The starting design was a 73-residue minibinder that laid two helices across the strands and neighboring loops of its target, an MmcB-related DNA repair protein from Alphaproteobacteria.

Target sequence: MSEARSDKGTRLARGVQLLLHQMGYDSLTEVKLRIRRRVDVMGINDKGRIIVVEVKSGPADFRVDEKWTDYLEFCDEFYFAVDTDFPKDLLPEAQGLIVADNFGGAILRASADFNLNAARRRNVTLRFARIAARRLLDFENPMKEKFNVF

Starting binder sequence: MRFDFFDSPYLRGFRPEDKREVRREAAPLIEIAEEVYEKEGLSPRDERQYRHAFRFLARMIADRQRRRLAERR

This is the structural model for those sequences.
Amino acid sequence: MSEARSDKGTRLARGVQLLLHQMGYDSLTEVKLRIRRRVDVMGINDKGRIIVVEVKSGPADFRVDEKWTDYLEFCDEFYFAVDTDFPKDLLPEAQGLIVADNFGGAILRASADFNLNAARRRNVTLRFARIAARRLLDFENPMKEKFNVF
Amino acid sequence: MRFDFFDSPYLRGFRPEDKREVRREAAPLIEIAEEVYEKEGLSPRDERQYRHAFRFLARMIADRQRRRLAERR
């Protein structure tokens, strides 16, 4: 159950990252925000604009509790991303919409500009950079055990 | 509409009945894009964005239909 949803969600997230790259945004998946929430994809471009994307891989993934509204304070643009099978009627109609698969994506409905303020932009940008650096270190040094056995 | 979904190169090789099935699957997403695209005053940039979306939808759904046809053999 969760494995199948995880696989589709992973493929959608990859397609979103490829779309963002084409738009000039470098992105990470699973970015933990200060508010105890984790965004599925976050991208940053060369002007410091920030896009957040929430991936919806199936009806069981739908969230009605408005937790995604907290993400609007941490980005300039916000999108839901779905594939062709997702029942789009479950999504808020006012928000941006991306359709994606494992090979890319396209914007079907543009996002509003949420005008991220300067203080939050600095904080989100720093958090993004530190996460990227940590993941790069782990990728380059995949050792699980430390030398501190001594 | 300026974009003809069935003139997409991604649908080359489909029989007419398979193209019709692709159109049926795409319809809900096409309706979203058309609602925005039919808005009066859309800039040329906005039109390019939605043309890209239609082409991507065509590719996405055509690829999916090809997989289905291969599985049914």
């Amino acid at each position: 159950m969760s494995e199948a949803r995880s696989d589709k969600g992973t493929r959608l997230a990859r397609g979103v990252q490829l779309l963002l790259h084409q738009m000039g945004y470098d992105s990470l998946t699973e970015v933990k925000l200060r508010i105890r929430r984790r965004v599925d994809v976050m991208g940053i471009n060369d002007k410091g604009r920030i896009i957040v994307v929430e991936v919806k891989s199936g009806p069981a993934d739908f969230r009605v509790d408005e937790k995604w509204t907290d993400y609007l304070e941490f980005c300039d643009e916000f999108y839901f991303a779905v594939d062709t099978d997702f029942p789009k009627d479950l999504l808020p109609e006012a928000q941006g919409l991306i359709v994606a698969d494992n090979f890319g994506g396209a914007i079907l409905r543009a996002s509003a500009d949420f005008n991220l303020n300067a203080a939050r932009r600095r904080n989100v940008t720093l958090r993004f950079a530190r996460i990227a650096a940590r993941r790069l270190l782990d990728f380059e040094n995949p050792m699980k055990e430390k030398f501190n056995v001594f | 509409m300026r974009f003809d979904f069935f003139d997409s190169p991604y649908l080359r090789g489909f029989r007419p009945e398979d193209k019709r099935e692709v159109r049926r699957e795409a319809a809900p997403l096409i309706e979203i894009a058309e609602e925005v695209y039919e808005k009066e005053g859309l800039s040329p940039r906005d039109e390019r964005q939605y043309r890209h979306a239609f082409r991507f939808l065509a590719r996405m759904i055509a690829d999916r239909q090809r997989r289905r046809l291969a599985e049914r053999r």

From the binder's first helix, P28, L29 and I32 covered target residues T84, K88, L97 and L108. From the second, H52, F56, L57 and M60 lay over a largely nonpolar patch around target V99 and A106, while R59 and R64 formed salt bridges with target D101 and D85, respectively. All structures and effects were computed rather than measured, with designs compared by how their predicted interfaces scored. Each new design was made from the best so far, called the reference.

The first design combined A53R and F56L and was predicted to weaken binding. Binder F56 had spanned target V99, A100 and G104 to A106, with A53 just reaching target A106 to L108. The mutant could not be placed reliably. A bulky charge at 53 or the smaller side chain at 56 may have spoiled the fit.

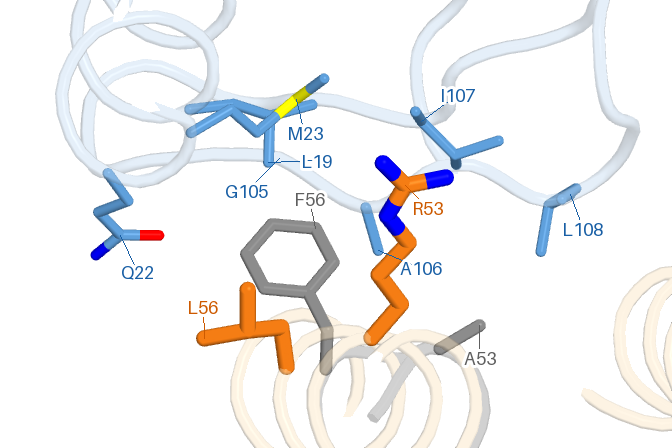
Binder A53R and F56L are shown near target L19 and G105 to L108, with old side chains gray, new ones orange and target residues blue. Each close-up shows one of several predicted models, with close polar atoms joined by dashes; the discussion ignores those that don't recur across predictions.

With H52R and R67A, predicted binding was essentially unchanged. Arginine at binder position 52 only grazed target A106, where histidine had rested, and position 67 made no lasting contact in either form. The starting design remained the reference.

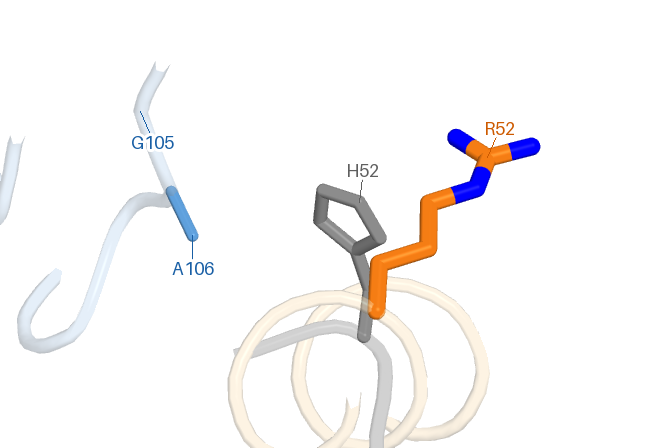
Binder H52R is shown beside target G105 and A106.

The pair L29Q and R64L was disfavored by the calculation. Binder L29 had touched target T84 and L108, and R64 had hydrogen-bonded to target T84 besides pairing with D85. The mutations made a nonpolar contact polar and removed a charged donor; either could explain why no dependable pose emerged.

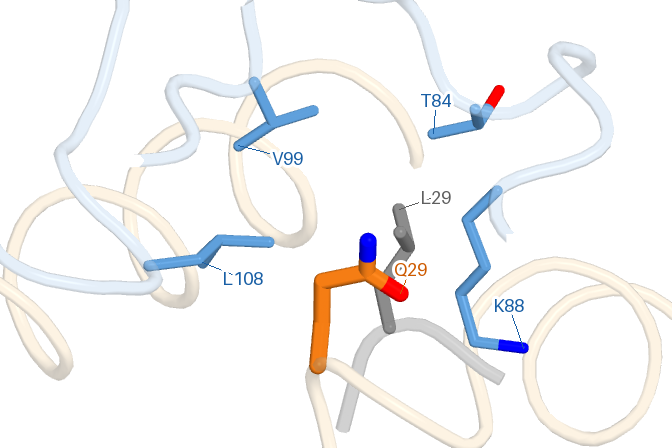
Binder L29Q is laid onto the reference pose near target T84, K88, V99 and L108.

Introducing F6E and L57I improved predicted binding, and this design became the reference. Binder I57 kept the contact with target L108 but gave up V99, while binder F56 gained one with target D101. Position 6, in a binder loop, had no steady partner before or after. These contacts did not clearly explain the gain.

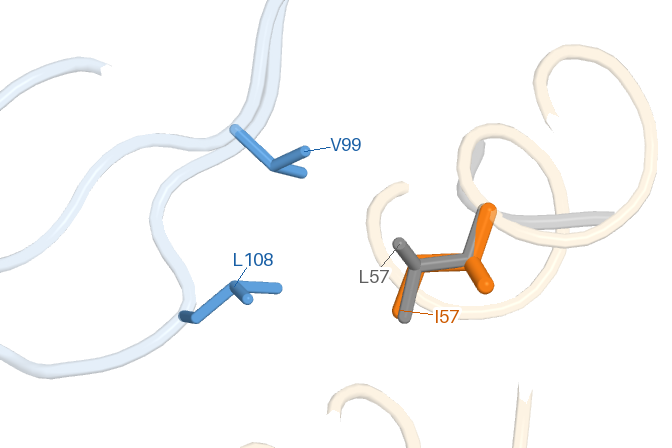
Binder L57I is shown with target V99 and L108.

Next, F56Q and I57V were predicted to strengthen binding, and both were carried forward. Of the ring's broad footprint, binder Q56 retained target G105 and A106, and V57 only brushed target V99 and L108. Binder M60 regained a contact with target A100, although binder D63 approached the like-charged target D101. Smaller side chains may have let the helix settle better.

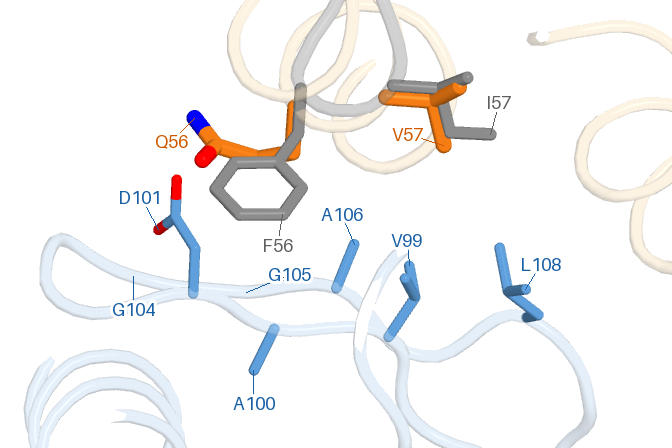
Binder F56Q and I57V appear against target V99, G105, A106 and L108.

A design with E31D and R67H was inferior by the score. The shorter acid at binder position 31 made only a glancing contact with target K88, and H67, like the arginine, had no consistent partner. The contacts offered no clear cause.

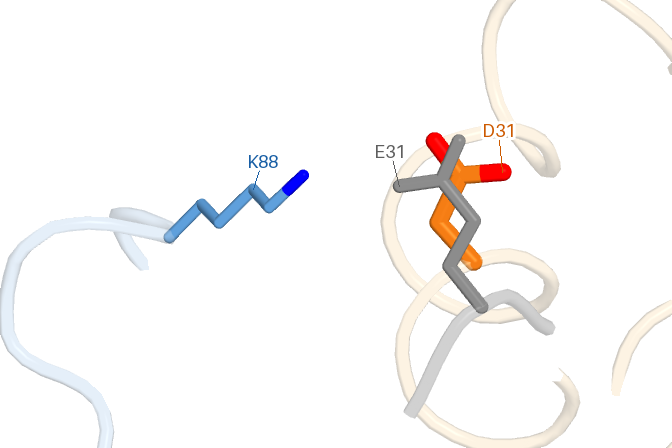
Binder E31D is shown near target K88.

Pairing F3V with R67H reduced predicted binding. Binder H67 now rested against target F103, whereas position 3, in a binder loop, stayed out of the interface. Nothing in these contacts accounted for the decline.

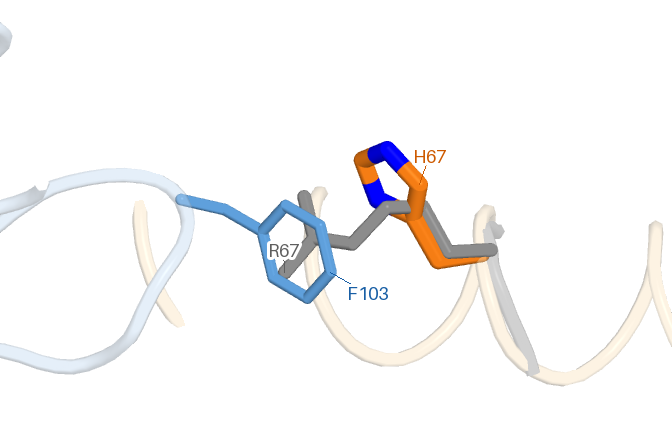
Binder R67H is shown by target F103, with the old binder laid onto the new pose.

P28A and R59F together made the design far less likely to bind, by the model. Binder P28 had leaned on target K88, and R59 had paired with target D101, whose charge phenylalanine cannot balance. Removing proline may also have altered the first helix, but the mutant's placement was too uncertain to tell.

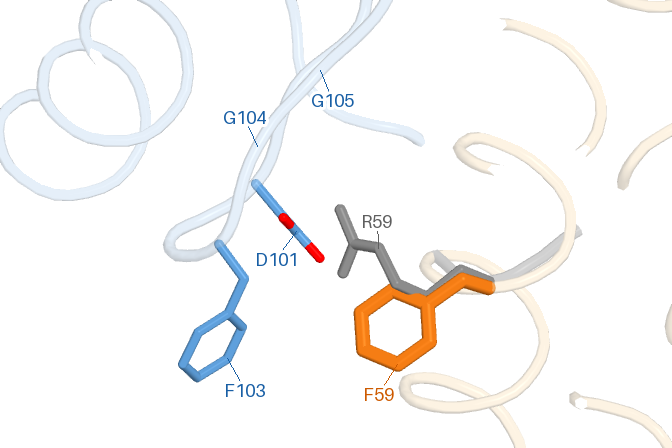
Binder R59F is overlaid on the reference pose near target D101 and F103.

The combination of H52R and R67H was favored by the calculation and became the reference. Binder R52 lay against target I107, replacing histidine's contacts with target G105 and A106, and binder H67 met target F103. The pose shifted: binder L29 moved from target L108 to V99, binder E35 formed a salt bridge with target K88, and binder R59 lost its bridge to target D101. Both mutations had appeared before without a gain, so their value probably depended on the surrounding sequence.

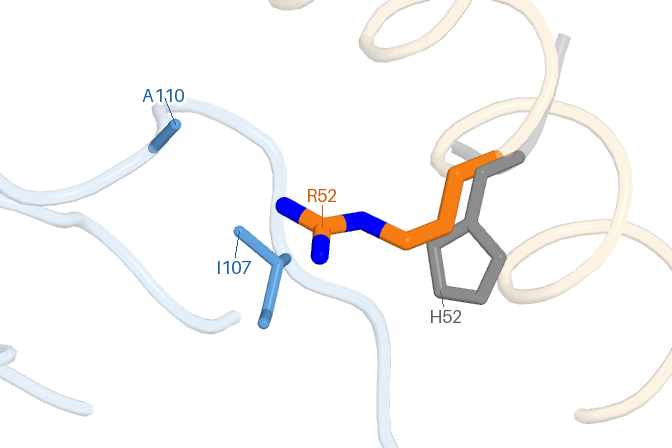
Binder H52R appears near target I107 and A110, with the old binder laid onto the new pose.

V36A with A53L was predicted to weaken binding greatly. Binder V36 had pressed against target R109, which alanine scarcely reached, and L53 engaged target A106 to L108 no better than alanine had. Binder Y37 also lost a hydrogen bond to the backbone of target A110. This edge of the interface appeared to have loosened.

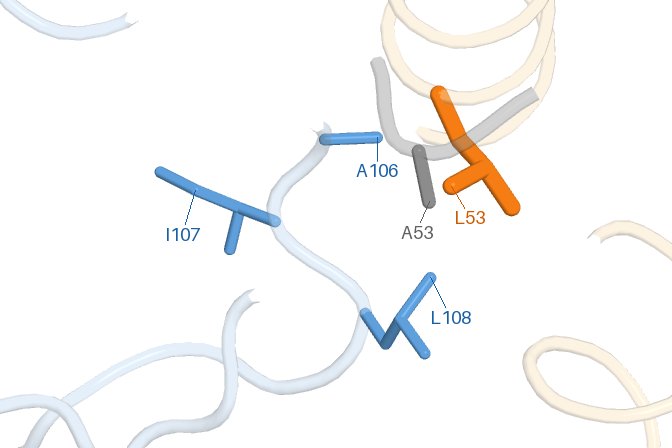
Binder A53L is shown alongside target A106, I107 and L108.

The single mutation E71A left predicted binding about the same and was not kept. Near the end of the binder's second helix, neither side chain made a steady contact with the target.

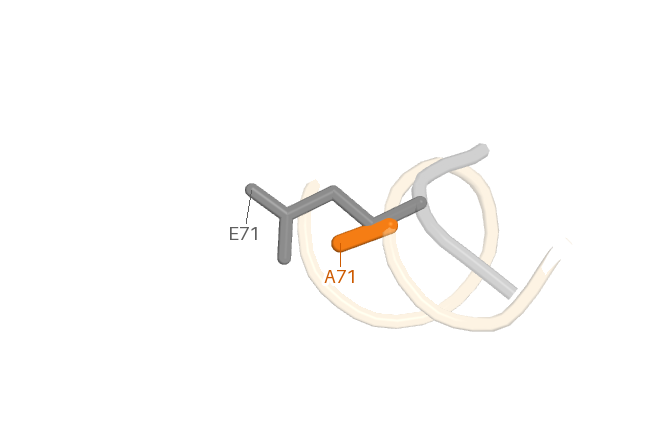
Binder E71A is shown with no target residue close enough to draw.

The design carrying L29Y and Q56T was far inferior by the score. Binder Y29 kept leucine's contacts and added a hydrogen bond to target D101. In the reference, however, binder Q56 reached target L19 and hydrogen-bonded to the backbone of target I107, and the shorter threonine did neither. The pose shifted, breaking the bridge from binder E35 to target K88. Tyrosine's bulk or threonine's limited reach could have been responsible.

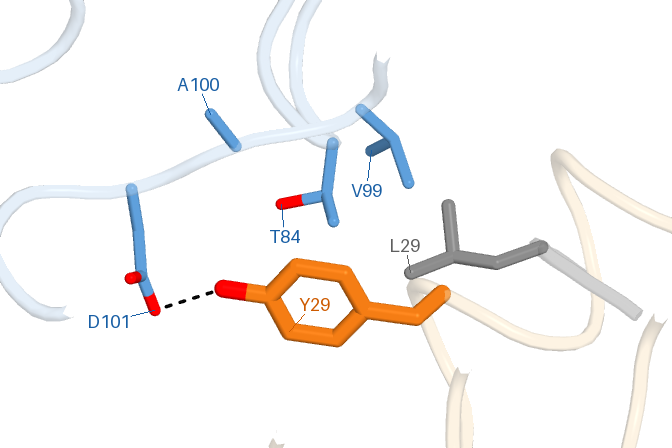
Binder L29Y is shown among target T84, V99, A100 and D101.

On its own, D46A improved predicted binding and was adopted. Neither residue at this site in the binder's second helix held a target contact, and binder Y37 lost its hydrogen bond to target A110, so contacts did not explain the gain. Alanine's greater preference for helices may have contributed.

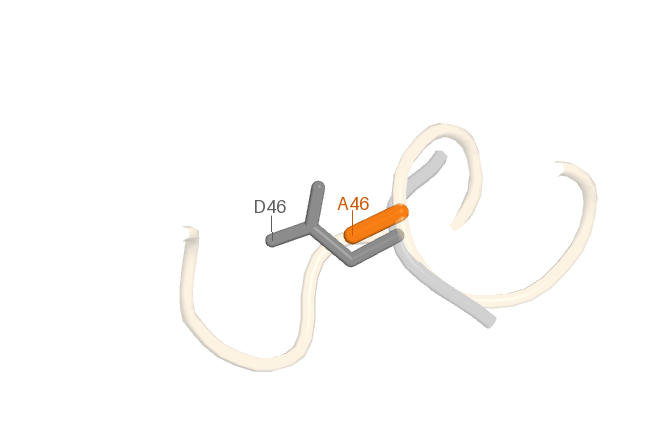
Binder D46A appears without any target residue in drawing range.

With R45Q and Q56V, predicted binding was sharply reduced. Binder position 45 gave up only a faint contact with target S111. Binder V56 sat against target G105 and A106, but lacked glutamine's reach to target L19 and its hydrogen bond to I107. The pose again shifted and lost the bridge to target K88, suggesting that Q56 helped hold the binder in register.

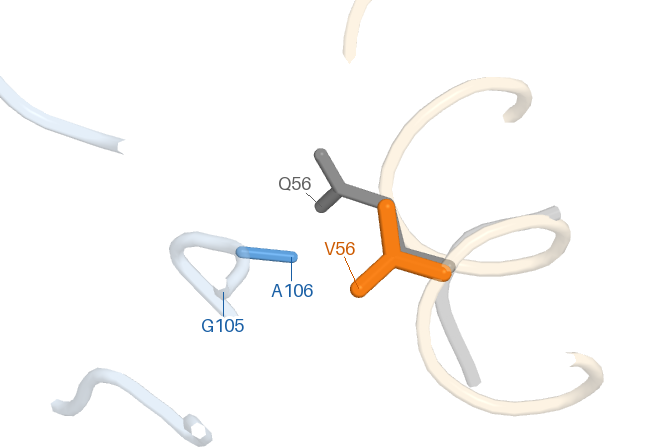
Binder Q56V is shown by target G105 and A106, with the old binder laid onto the new pose.

D7G and K39A gave a design that was superior by the score and became the reference. Loop position 7 of the binder had no steady partner either way, and A39, in the first helix, dropped lysine's marginal contact with target E93. The interface did not reveal why this helped.

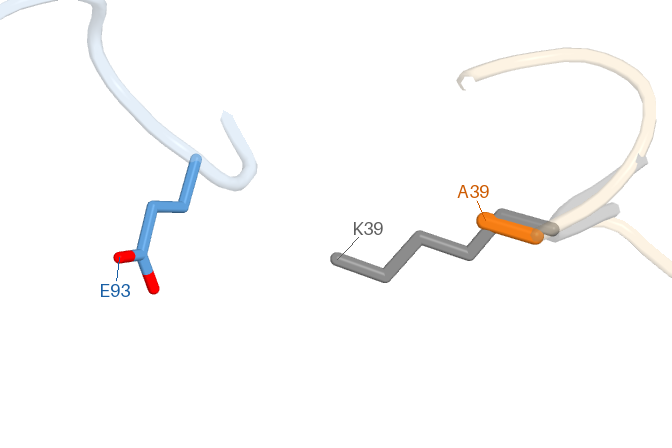
Binder K39A is shown near target E93.

The calculation strongly disfavored V36A combined with R64F. Binder V36 had lain against target R109, while R64 had hydrogen-bonded to target T84 and, in this pose, paired with target D101. Phenylalanine could supply neither polar interaction, and no reliable pose was found. Since V36A had already featured in a large decline, R64F could not be singled out.

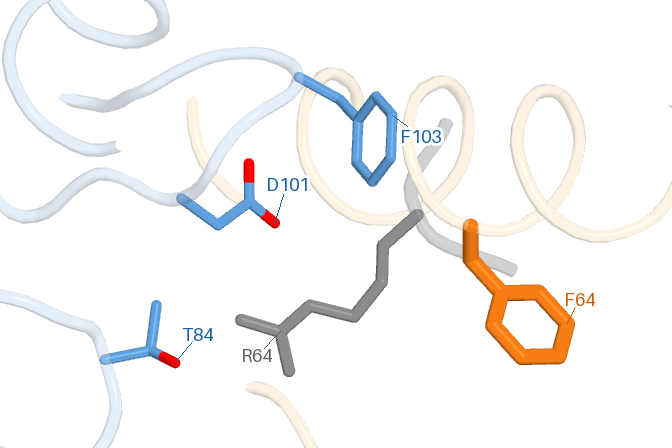
Binder R64F is laid onto the reference pose beside target T84, D101 and F103.

I32N and D63S made binding much less likely, by the model. Binder I32 had contacted target K88 and L108, but asparagine kept only L108. Binder E35 lost its bridge to target K88, and binder Q49 its hydrogen bond to the backbone of target I107. Position 63 merely skimmed target F103 in both forms, so the loss of nonpolar packing at 32 seemed the likelier cause.

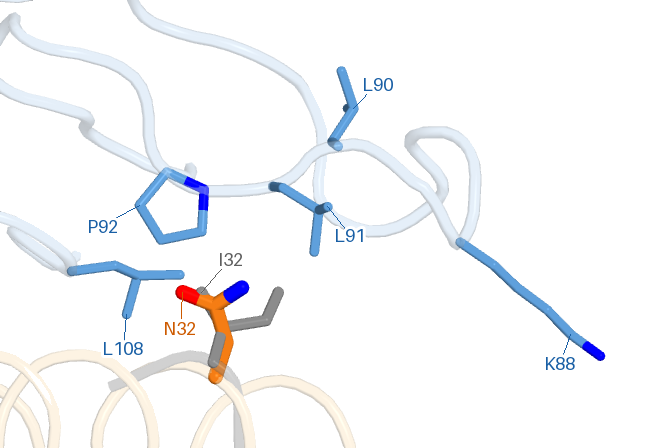
Binder I32N is shown among target K88, L91 and L108.

The best design overall was therefore the one that added D7G and K39A. It also carried F6E, D46A, H52R, F56Q, L57V and R67H relative to the start, and it had far better predicted binding and a confidently modelled interface.

Final binder sequence: MRFDFEGSPYLRGFRPEDKREVRREAAPLIEIAEEVYEAEGLSPRAERQYRRAFRQVARMIADRQRHRLAERR

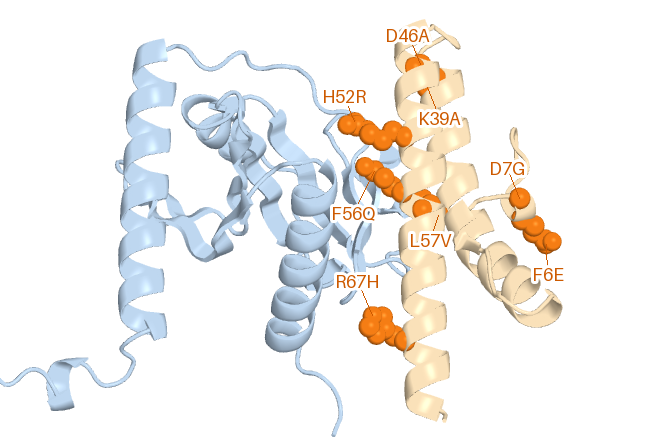
The final complex is shown with the target pale blue, the binder pale orange and side chains that differ from the start as orange spheres.

Against this target, the predictions favored a nonpolar center held in place by polar contacts. The center used aliphatic binder side chains: L29 and M60 over target T84 and V99, I32 against target K88 and L108, V36 on target R109, and the small A53 and V57 at target L108 and A106. Binder Q49 and Q56 hydrogen-bonded to the backbone of target I107, while binder E35 and R64 complemented the charges of target K88 and D101. Binder R52 and H67, on target I107 and F103, were favored as a pair.

The predictions disfavored designs that put polar residues at binder positions 29 or 32, trimmed V36, enlarged A53, shortened Q56 or made R64 nonpolar. Each of those mutations came with a second one, so they mark likely things to avoid rather than isolated causes.